User: The target is the archaeal protein HRbin02_00504: MISEEVGVGLVRLARSAIMKDLGLEKELHLESSLRSPAIRRGVFVTLYQHEKKELRGCMGLPLPRSNIVDDTITAARLAAFYDPRFPPLTPSEADRVVVELTLLTEPEEIISEPRSSLPEQIRIGLDGLIIEADEGAGILLPQVPVEYGWDAEEFLMHLCLKAGLRPTDWLRRDVKIYRFNADIFAEESPRGIVKRIMLKTPRT
The starting nanobody, numbered sequentially along its chain, is: EVKLVESGGGLVQPGGSLRLSCAASGSIFNLALMGWYRQTPGKQRDLVADILIGGDTNYGDSVKGRFTISRDNTKNTVYLQMNSLKPEDTAVYYCYGVVGEGQFYWGQGTQVTVSS

The two are predicted to dock like this:
Amino acid sequence: MISEEVGVGLVRLARSAIMKDLGLEKELHLESSLRSPAIRRGVFVTLYQHEKKELRGCMGLPLPRSNIVDDTITAARLAAFYDPRFPPLTPSEADRVVVELTLLTEPEEIISEPRSSLPEQIRIGLDGLIIEADEGAGILLPQVPVEYGWDAEEFLMHLCLKAGLRPTDWLRRDVKIYRFNADIFAEESPRGIVKRIMLKTPRT
Amino acid sequence: EVKLVESGGGLVQPGGSLRLSCAASGSIFNLALMGWYRQTPGKQRDLVADILIGGDTNYGDSVKGRFTISRDNTKNTVYLQMNSLKPEDTAVYYCYGVVGEGQFYWGQGTQVTVSS
Repeated sequence: MISEEVGVGLVRLARSAIMKDLGLEKELHLESSLRSPAIRRGVFVTLYQHEKKELRGCMGLPLPRSNIVDDTITAARLAAFYDPRFPPLTPSEADRVVVELTLLTEPEEIISEPRSSLPEQIRIGLDGLIIEADEGAGILLPQVPVEYGWDAEEFLMHLCLKAGLRPTDWLRRDVKIYRFNADIFAEESPRGIVKRIMLKTPRT
Repeated sequence: EVKLVESGGGLVQPGGSLRLSCAASGSIFNLALMGWYRQTPGKQRDLVADILIGGDTNYGDSVKGRFTISRDNTKNTVYLQMNSLKPEDTAVYYCYGVVGEGQFYWGQGTQVTVSS
């Protein structure tokens, strides 16, 4: 479990990287608590329009690439400037978005007999999912099914679509499904107080 | 539908060079991140190098100074120039790319063997 101090510091680092790249700050701010963390986690940065409560960017590194400091900076830059769904973030948007950080645990393959029972191994509000097939791969973070109100089967269906597969392809034996958990930290308001996020956990 | 196709692997003597390439087909946008991981039997995949769409590069410690990653955004292709190859560089090299909101792809891998 990631400590509050480390998680808050990483969100502020992600914000700082974005602000520096926008030309709104001259230097990257790195808190002393982050100088040598022994953390090997995938990391995603998500940007939300604060007032509209809409996605503005979400990109990341599902596997550890370098160290968590560099990986957070990279994920922040990808989310703000290189998410192909959105134009690059502008300086005028900086005070209208909130930064959210998702730190992934090691993915673990889930296996069921029969395969149709896979939804029983998925905990909405706790688990994120990865799918890997010859046709493509995809990841959905734990907050996504909560935001859309999906149950476990709907989560699997949308995971398939994310990877360019048919919605039922999670039933195929040659398709691998992994689950992971996350530590989630976010700004409550643009550049505001950073807190750990606890997702609602509807019964699956 | 995005597909990553590697080429350029093979057998080479220690001290030799190889150039790997990986073309991304089926994407109307350039990939935000492209790169290479390598895997030897019984071990995890290790980062070799990657490059952001804007040109920023990252290298694994064991390849710094010997390998150079580059990309051609007009061809949606990444290249890995591998110089001063060592037997320890023997592995399957996998192309890796990030497209969008959690869309990512692995290539099928290309074998590199460094042996006298």

Reply: The structures are model-generated, and the binding effects are predicted from them rather than measured.

User: Would the replacement D56E, in the binder's CDR2, be expected to raise or lower binding?

Reply: Raise it, most likely. Asp56 has no steady contact, whereas Glu56 packs against the target's Tyr82 and hydrogen-bonds to it. The extra methylene probably supplies the reach. This variant becomes the parent sequence.

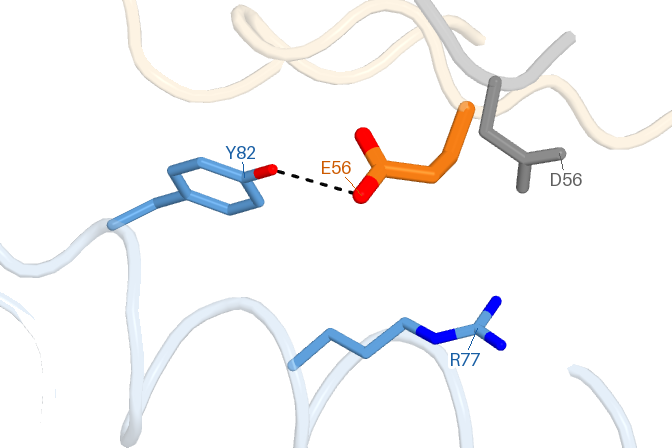
D56E beside Arg77 and Tyr82, with the old side chain gray, the new one orange and target residues blue. Here and below, any dashes link polar atoms that lie close in one sampled model; some don't hold up in repeat predictions, and the text doesn't count them.

User: Is L52N+N58Y, both in CDR2, predicted to be a stronger or weaker binder than the parent sequence?

Reply: A much stronger one, by prediction. Asn58 only grazes the target, but Tyr58 lies against its Arg65, Ser66 and Asp70, hydrogen-bonding to Asp70 and the Ser66 backbone. That plausibly outweighs Asn52 giving up most of leucine's packing on the target's Arg77, Leu78 and Tyr82, and some lost framework contacts. Both replacements carry forward.

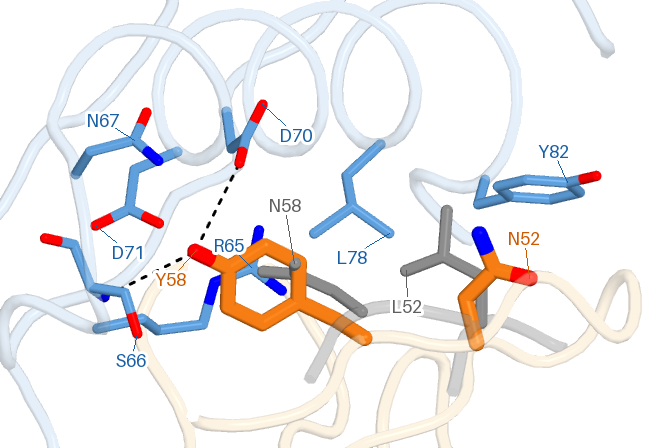
L52N+N58Y with target residues including Arg65, Ser66, Asp70, Leu78 and Tyr82.

User: What's the verdict on T57I+F104S?

Reply: Unfavorable: far weaker predicted binding, with no reliable docked arrangement. Thr57 in CDR2 has no steady contact to lose, but Phe104 in CDR3 rests on the target's Pro62, Ala137, Gly138 and Ile139. Serine is probably too small and polar for that patch, though this step doesn't separate the two replacements.

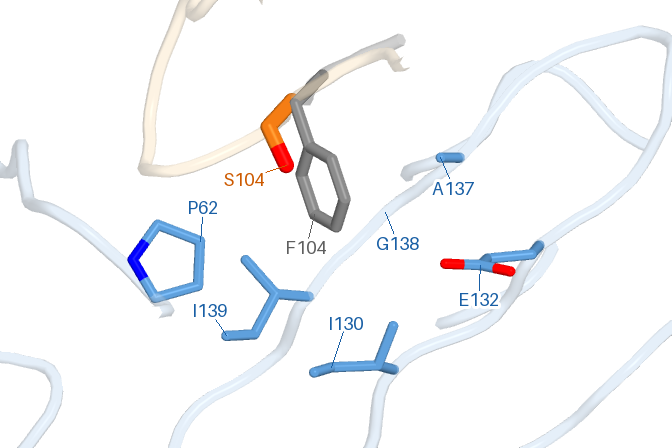
F104S with the target's Pro62, Ala137, Gly138 and Ile139.

User: How would E101P, in CDR3, change the interaction?

Reply: It is expected to weaken it greatly. Pro101 packs against the target's Cys58 and Arg85 and keeps the backbone hydrogen bond to Lys162, but loses glutamate's salt bridge with Arg85. The missing charge is a likely cause, and proline may also constrain the loop.

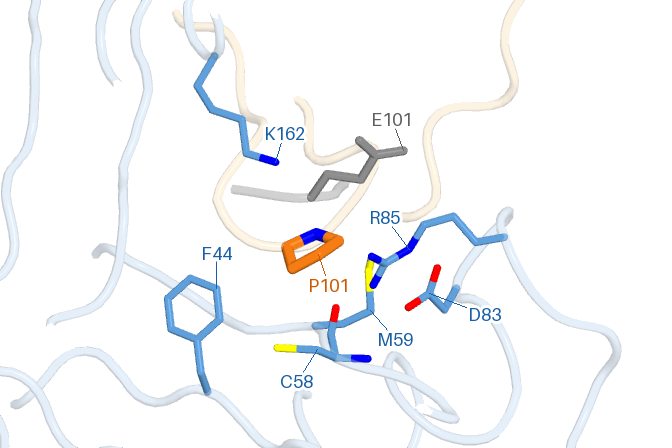
E101P with the target's Cys58, Arg85 and Lys162.

User: Is N52L+G102D worth pursuing?

Reply: No, it is predicted to bind far worse. Leu52 regains packing on the target's Leu78 and Tyr82. However, Gly102 in CDR3 pairs backbone to backbone with the target's Ile139, and Asp102 loses that hydrogen bond, pressing on Ile139 and Lys162 instead. The binder's Glu101 and Phe104 also lose backbone bonds, suggesting that aspartate unseats the loop.

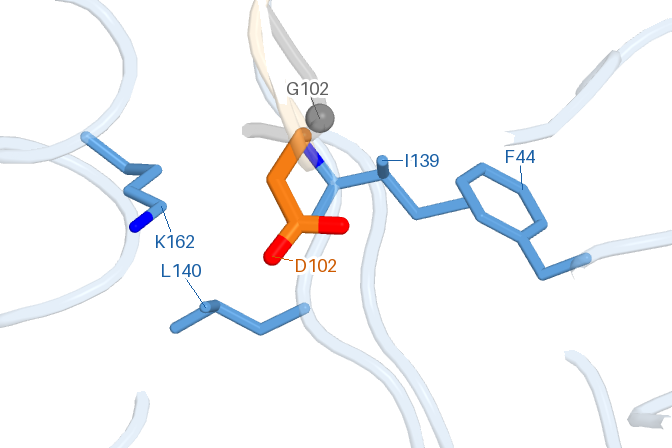
G102D with the target's Phe44, Ile139 and Lys162.

User: Is V98Q+E101P, both in CDR3, predicted to bind more tightly or more loosely?

Reply: Far more loosely, in the model. Val98 only brushes the target's Met59, while Gln98 packs on it and hydrogen-bonds to the Gly60 backbone. Pro101 again forfeits the Arg85 salt bridge. Since proline alone is so costly, this step says little about glutamine.

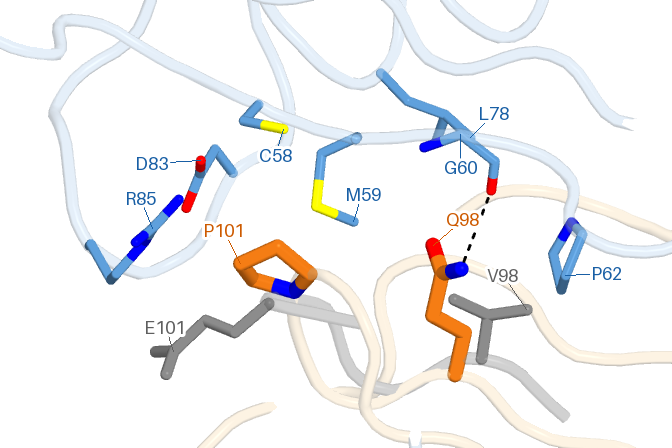
V98Q+E101P with the target's Met59, Gly60 and Arg85.

User: Would Y58N+G102D be expected to raise or lower binding?

Reply: Lower it sharply, most likely; the complex can't be modelled with confidence. The pair removes the tyrosine that covers the target's Arg65, Ser66 and Asp70 and adds a side chain where the binder's backbone meets Ile139. Either could contribute.

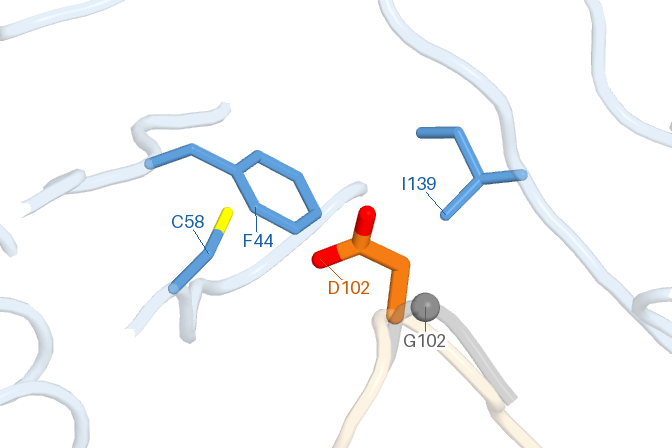
G102D with the target's Phe44, Cys58 and Ile139.

User: Is G102S expected to be a stronger or weaker binder?

Reply: A weaker one, by prediction. Ser102 keeps the backbone pairing with the target's Ile139, adds another hydrogen bond to it and touches Lys162. Yet the binder's Glu101 loses its backbone bond to Lys162. Even a small side chain seems to disturb the fit here.

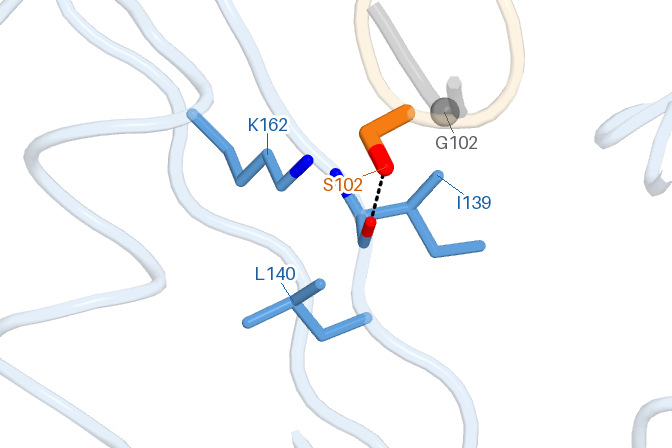
G102S with the target's Ile139, Leu140 and Lys162.

User: What's the verdict on Q103R, in CDR3?

Reply: Indifferent: no real predicted change. Gln103 only skims the target, while Arg103 hydrogen-bonds to the backbone of its Leu161 and Lys162. The binder's Trp106 also gains a bond to the target's Glu132. These additions don't explain the flat result, and the parent sequence stays.

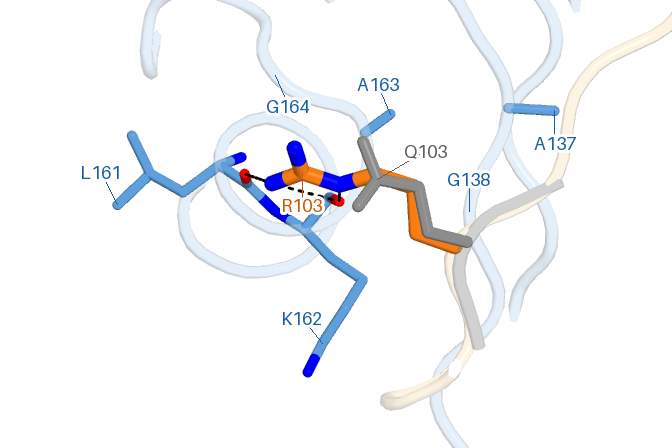
Q103R with target residues including Leu161, Lys162 and Ala163.

User: How would G54A+F104Y change the interaction?

Reply: It likely wouldn't. Ala54 in CDR2 turns glycine's faint contact with the target's Tyr82 into packing. Tyr104 preserves phenylalanine's contacts and adds a hydrogen bond to the target's Glu132. Keeping the aromatic ring appears to matter more than adding a hydroxyl. Neither replacement is retained.

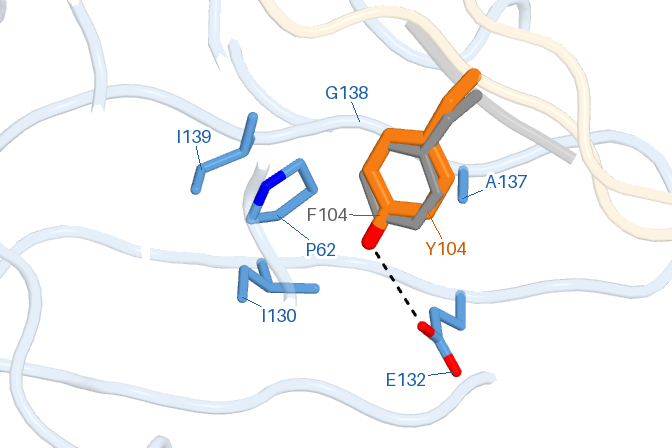
F104Y with the target's Pro62, Glu132, Ala137 and Ile139.

User: Is E101D+G102H worth pursuing?

Reply: No, its predicted binding is far worse. Asp101 forms salt bridges with the target's Arg85 and Lys162, and His102 keeps the Ile139 backbone bond while contacting Phe44, Cys58 and Lys162. The contacts don't explain the drop. Crowding by histidine would fit the serine result, but the shorter acid may also cost something.

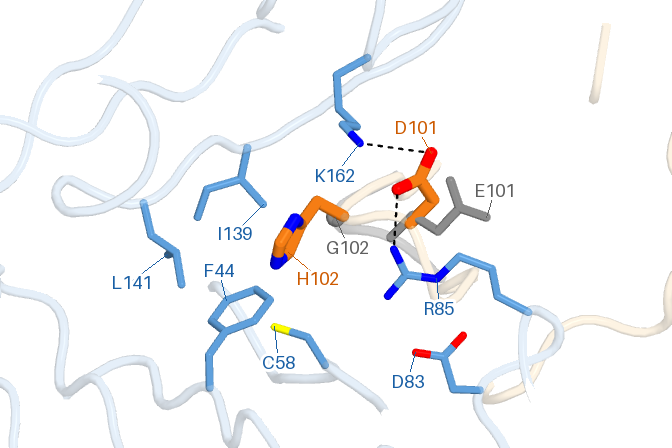
E101D+G102H with the target's Phe44, Arg85, Ile139 and Lys162.

User: Is D50T+I53L, both in CDR2, expected to bind more tightly or more loosely?

Reply: Far more loosely, by prediction, and no dependable binding mode emerges. Threonine cannot replace Asp50's salt bridge with the target's Arg65, and leucine reshapes the side chain that rests on Tyr82. The lost charge is a plausible cause, but it isn't isolated.

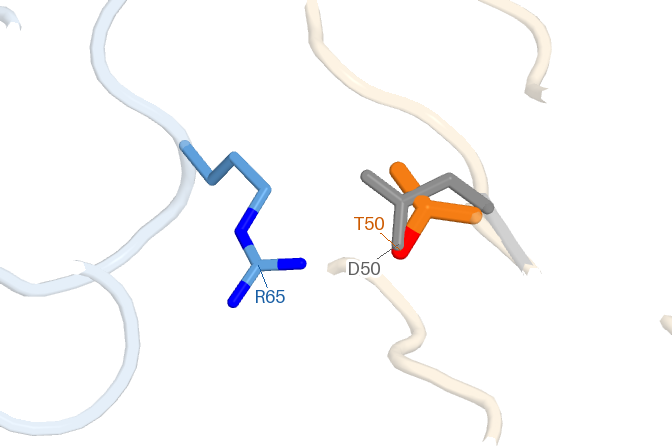
D50T near the target's Arg65, with the variant laid onto the parent sequence's pose.

User: Would Y58A+F104W be expected to raise or lower binding?

Reply: Lower it greatly, most likely. Trp104 keeps phenylalanine's contacts and also reaches the target's Ile130. Ala58 loses tyrosine's packing and hydrogen bonds, leaving only a faint touch on the target's Arg65. That loss looks like the main cause, although tryptophan's own effect is unknown.

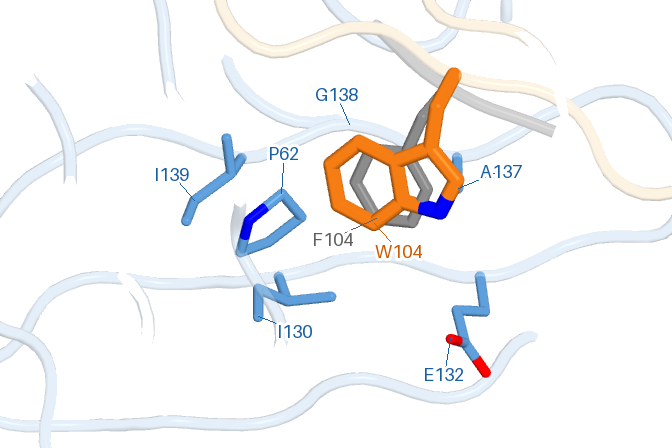
F104W with the target's Pro62, Ile130, Ala137 and Ile139.

User: Is N52L+V98Q predicted to be a stronger or weaker binder?

Reply: A stronger one, by prediction. Where asparagine makes little contact, Leu52 packs along the target's helical Thr74, Arg77, Leu78 and Tyr82, and nearby Glu56 engages Arg77 and Tyr82. Gln98 reaches the target's Gly60 backbone with a hydrogen bond that valine's side chain cannot make. The credit can't be divided, and both enter the parent sequence. Their earlier poor showings probably reflect their partners, Asp102 and Pro101.

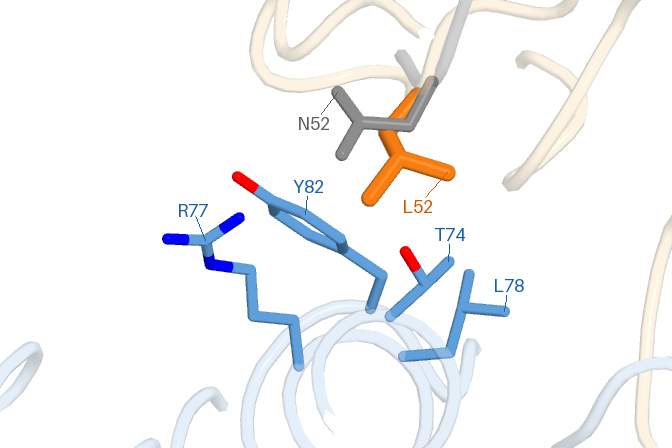
N52L with the target's Thr74, Arg77, Leu78 and Tyr82.

User: What's the verdict on G54N+Y58S?

Reply: Unfavorable: far weaker predicted binding. Asn54 gains packing on the target's Tyr82, but Ser58 touches only Arg65, abandoning Ser66 and Asp70. The binder's Leu52 and Glu56 also lose some helix contacts. Position 58 again seems to need a large side chain, though Asn54 may share the blame.

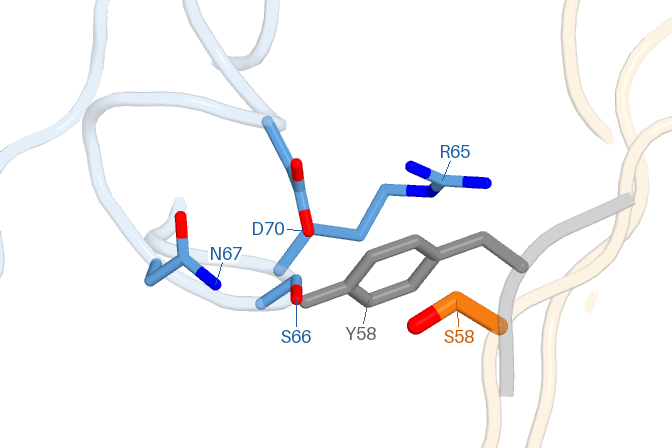
Y58S with the target's Arg65, Ser66, Asn67 and Asp70.

User: How would G102Y+Q103D change the interaction?

Reply: It is expected to weaken it greatly. Tyr102 packs on the target's Cys58, Leu141, Val144 and Lys162, and Asp103 forms a salt bridge with Lys162. But the Ile139 backbone bond disappears, along with several contacts from the binder's Leu52 and Glu56. The bulky ring may shift the whole binder.

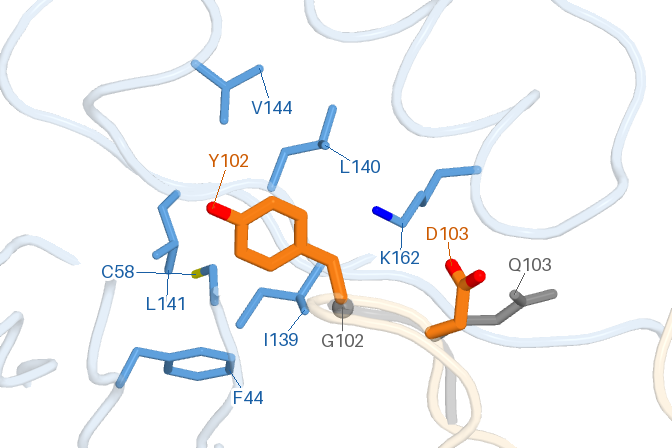
G102Y+Q103D with the target's Cys58, Ile139, Leu141, Val144 and Lys162.

User: Which design comes out best, and what does this target want?

Reply: The best is D56E+N58Y+V98Q, with Leu52 restored. It has a confidently modelled interface and is predicted to bind far better than the start: EVKLVESGGGLVQPGGSLRLSCAASGSIFNLALMGWYRQTPGKQRDLVADILIGGETYYGDSVKGRFTISRDNTKNTVYLQMNSLKPEDTAVYYCYGQVGEGQFYWGQGTQVTVSS

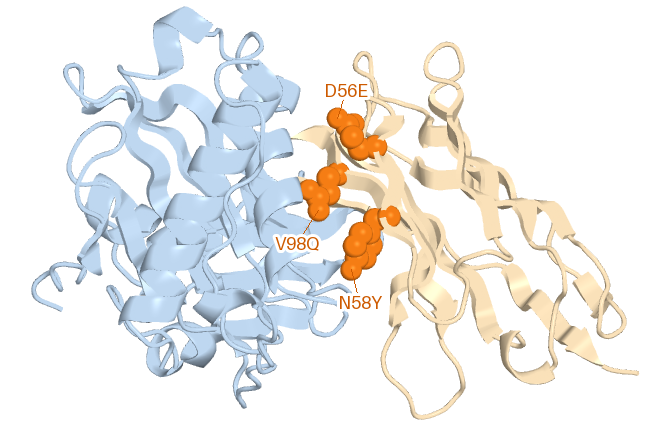
The whole final complex, with the target pale blue, the binder pale orange and side chains that differ from the start as orange spheres.

In the binder's CDR2, the predictions favor tyrosine at 58 to cover the target's Arg65, Ser66 and Asp70, and probably an acid at 50 to pair with Arg65. Along the target's helix from Thr74 to Tyr82, they favor nonpolar Leu52 and Ile53, with the longer acid, glutamate, at 56.

In CDR3, they favor glutamate at 101 for the target's Arg85 and Lys162, glycine at 102 for close backbone pairing with Ile139, and an aromatic ring at 104 over Pro62 and Ala137 to Ile139. Glutamine at 98 suits the target's Gly60 backbone, though its benefit appears only alongside Leu52.

They argue against proline at 101, small side chains at 58 or 104, and every replacement tried at 102. The evidence at 50, 53, 58 and 104 comes only from paired replacements. Extra contacts alone bring no assured gain, especially when they cost backbone hydrogen bonds.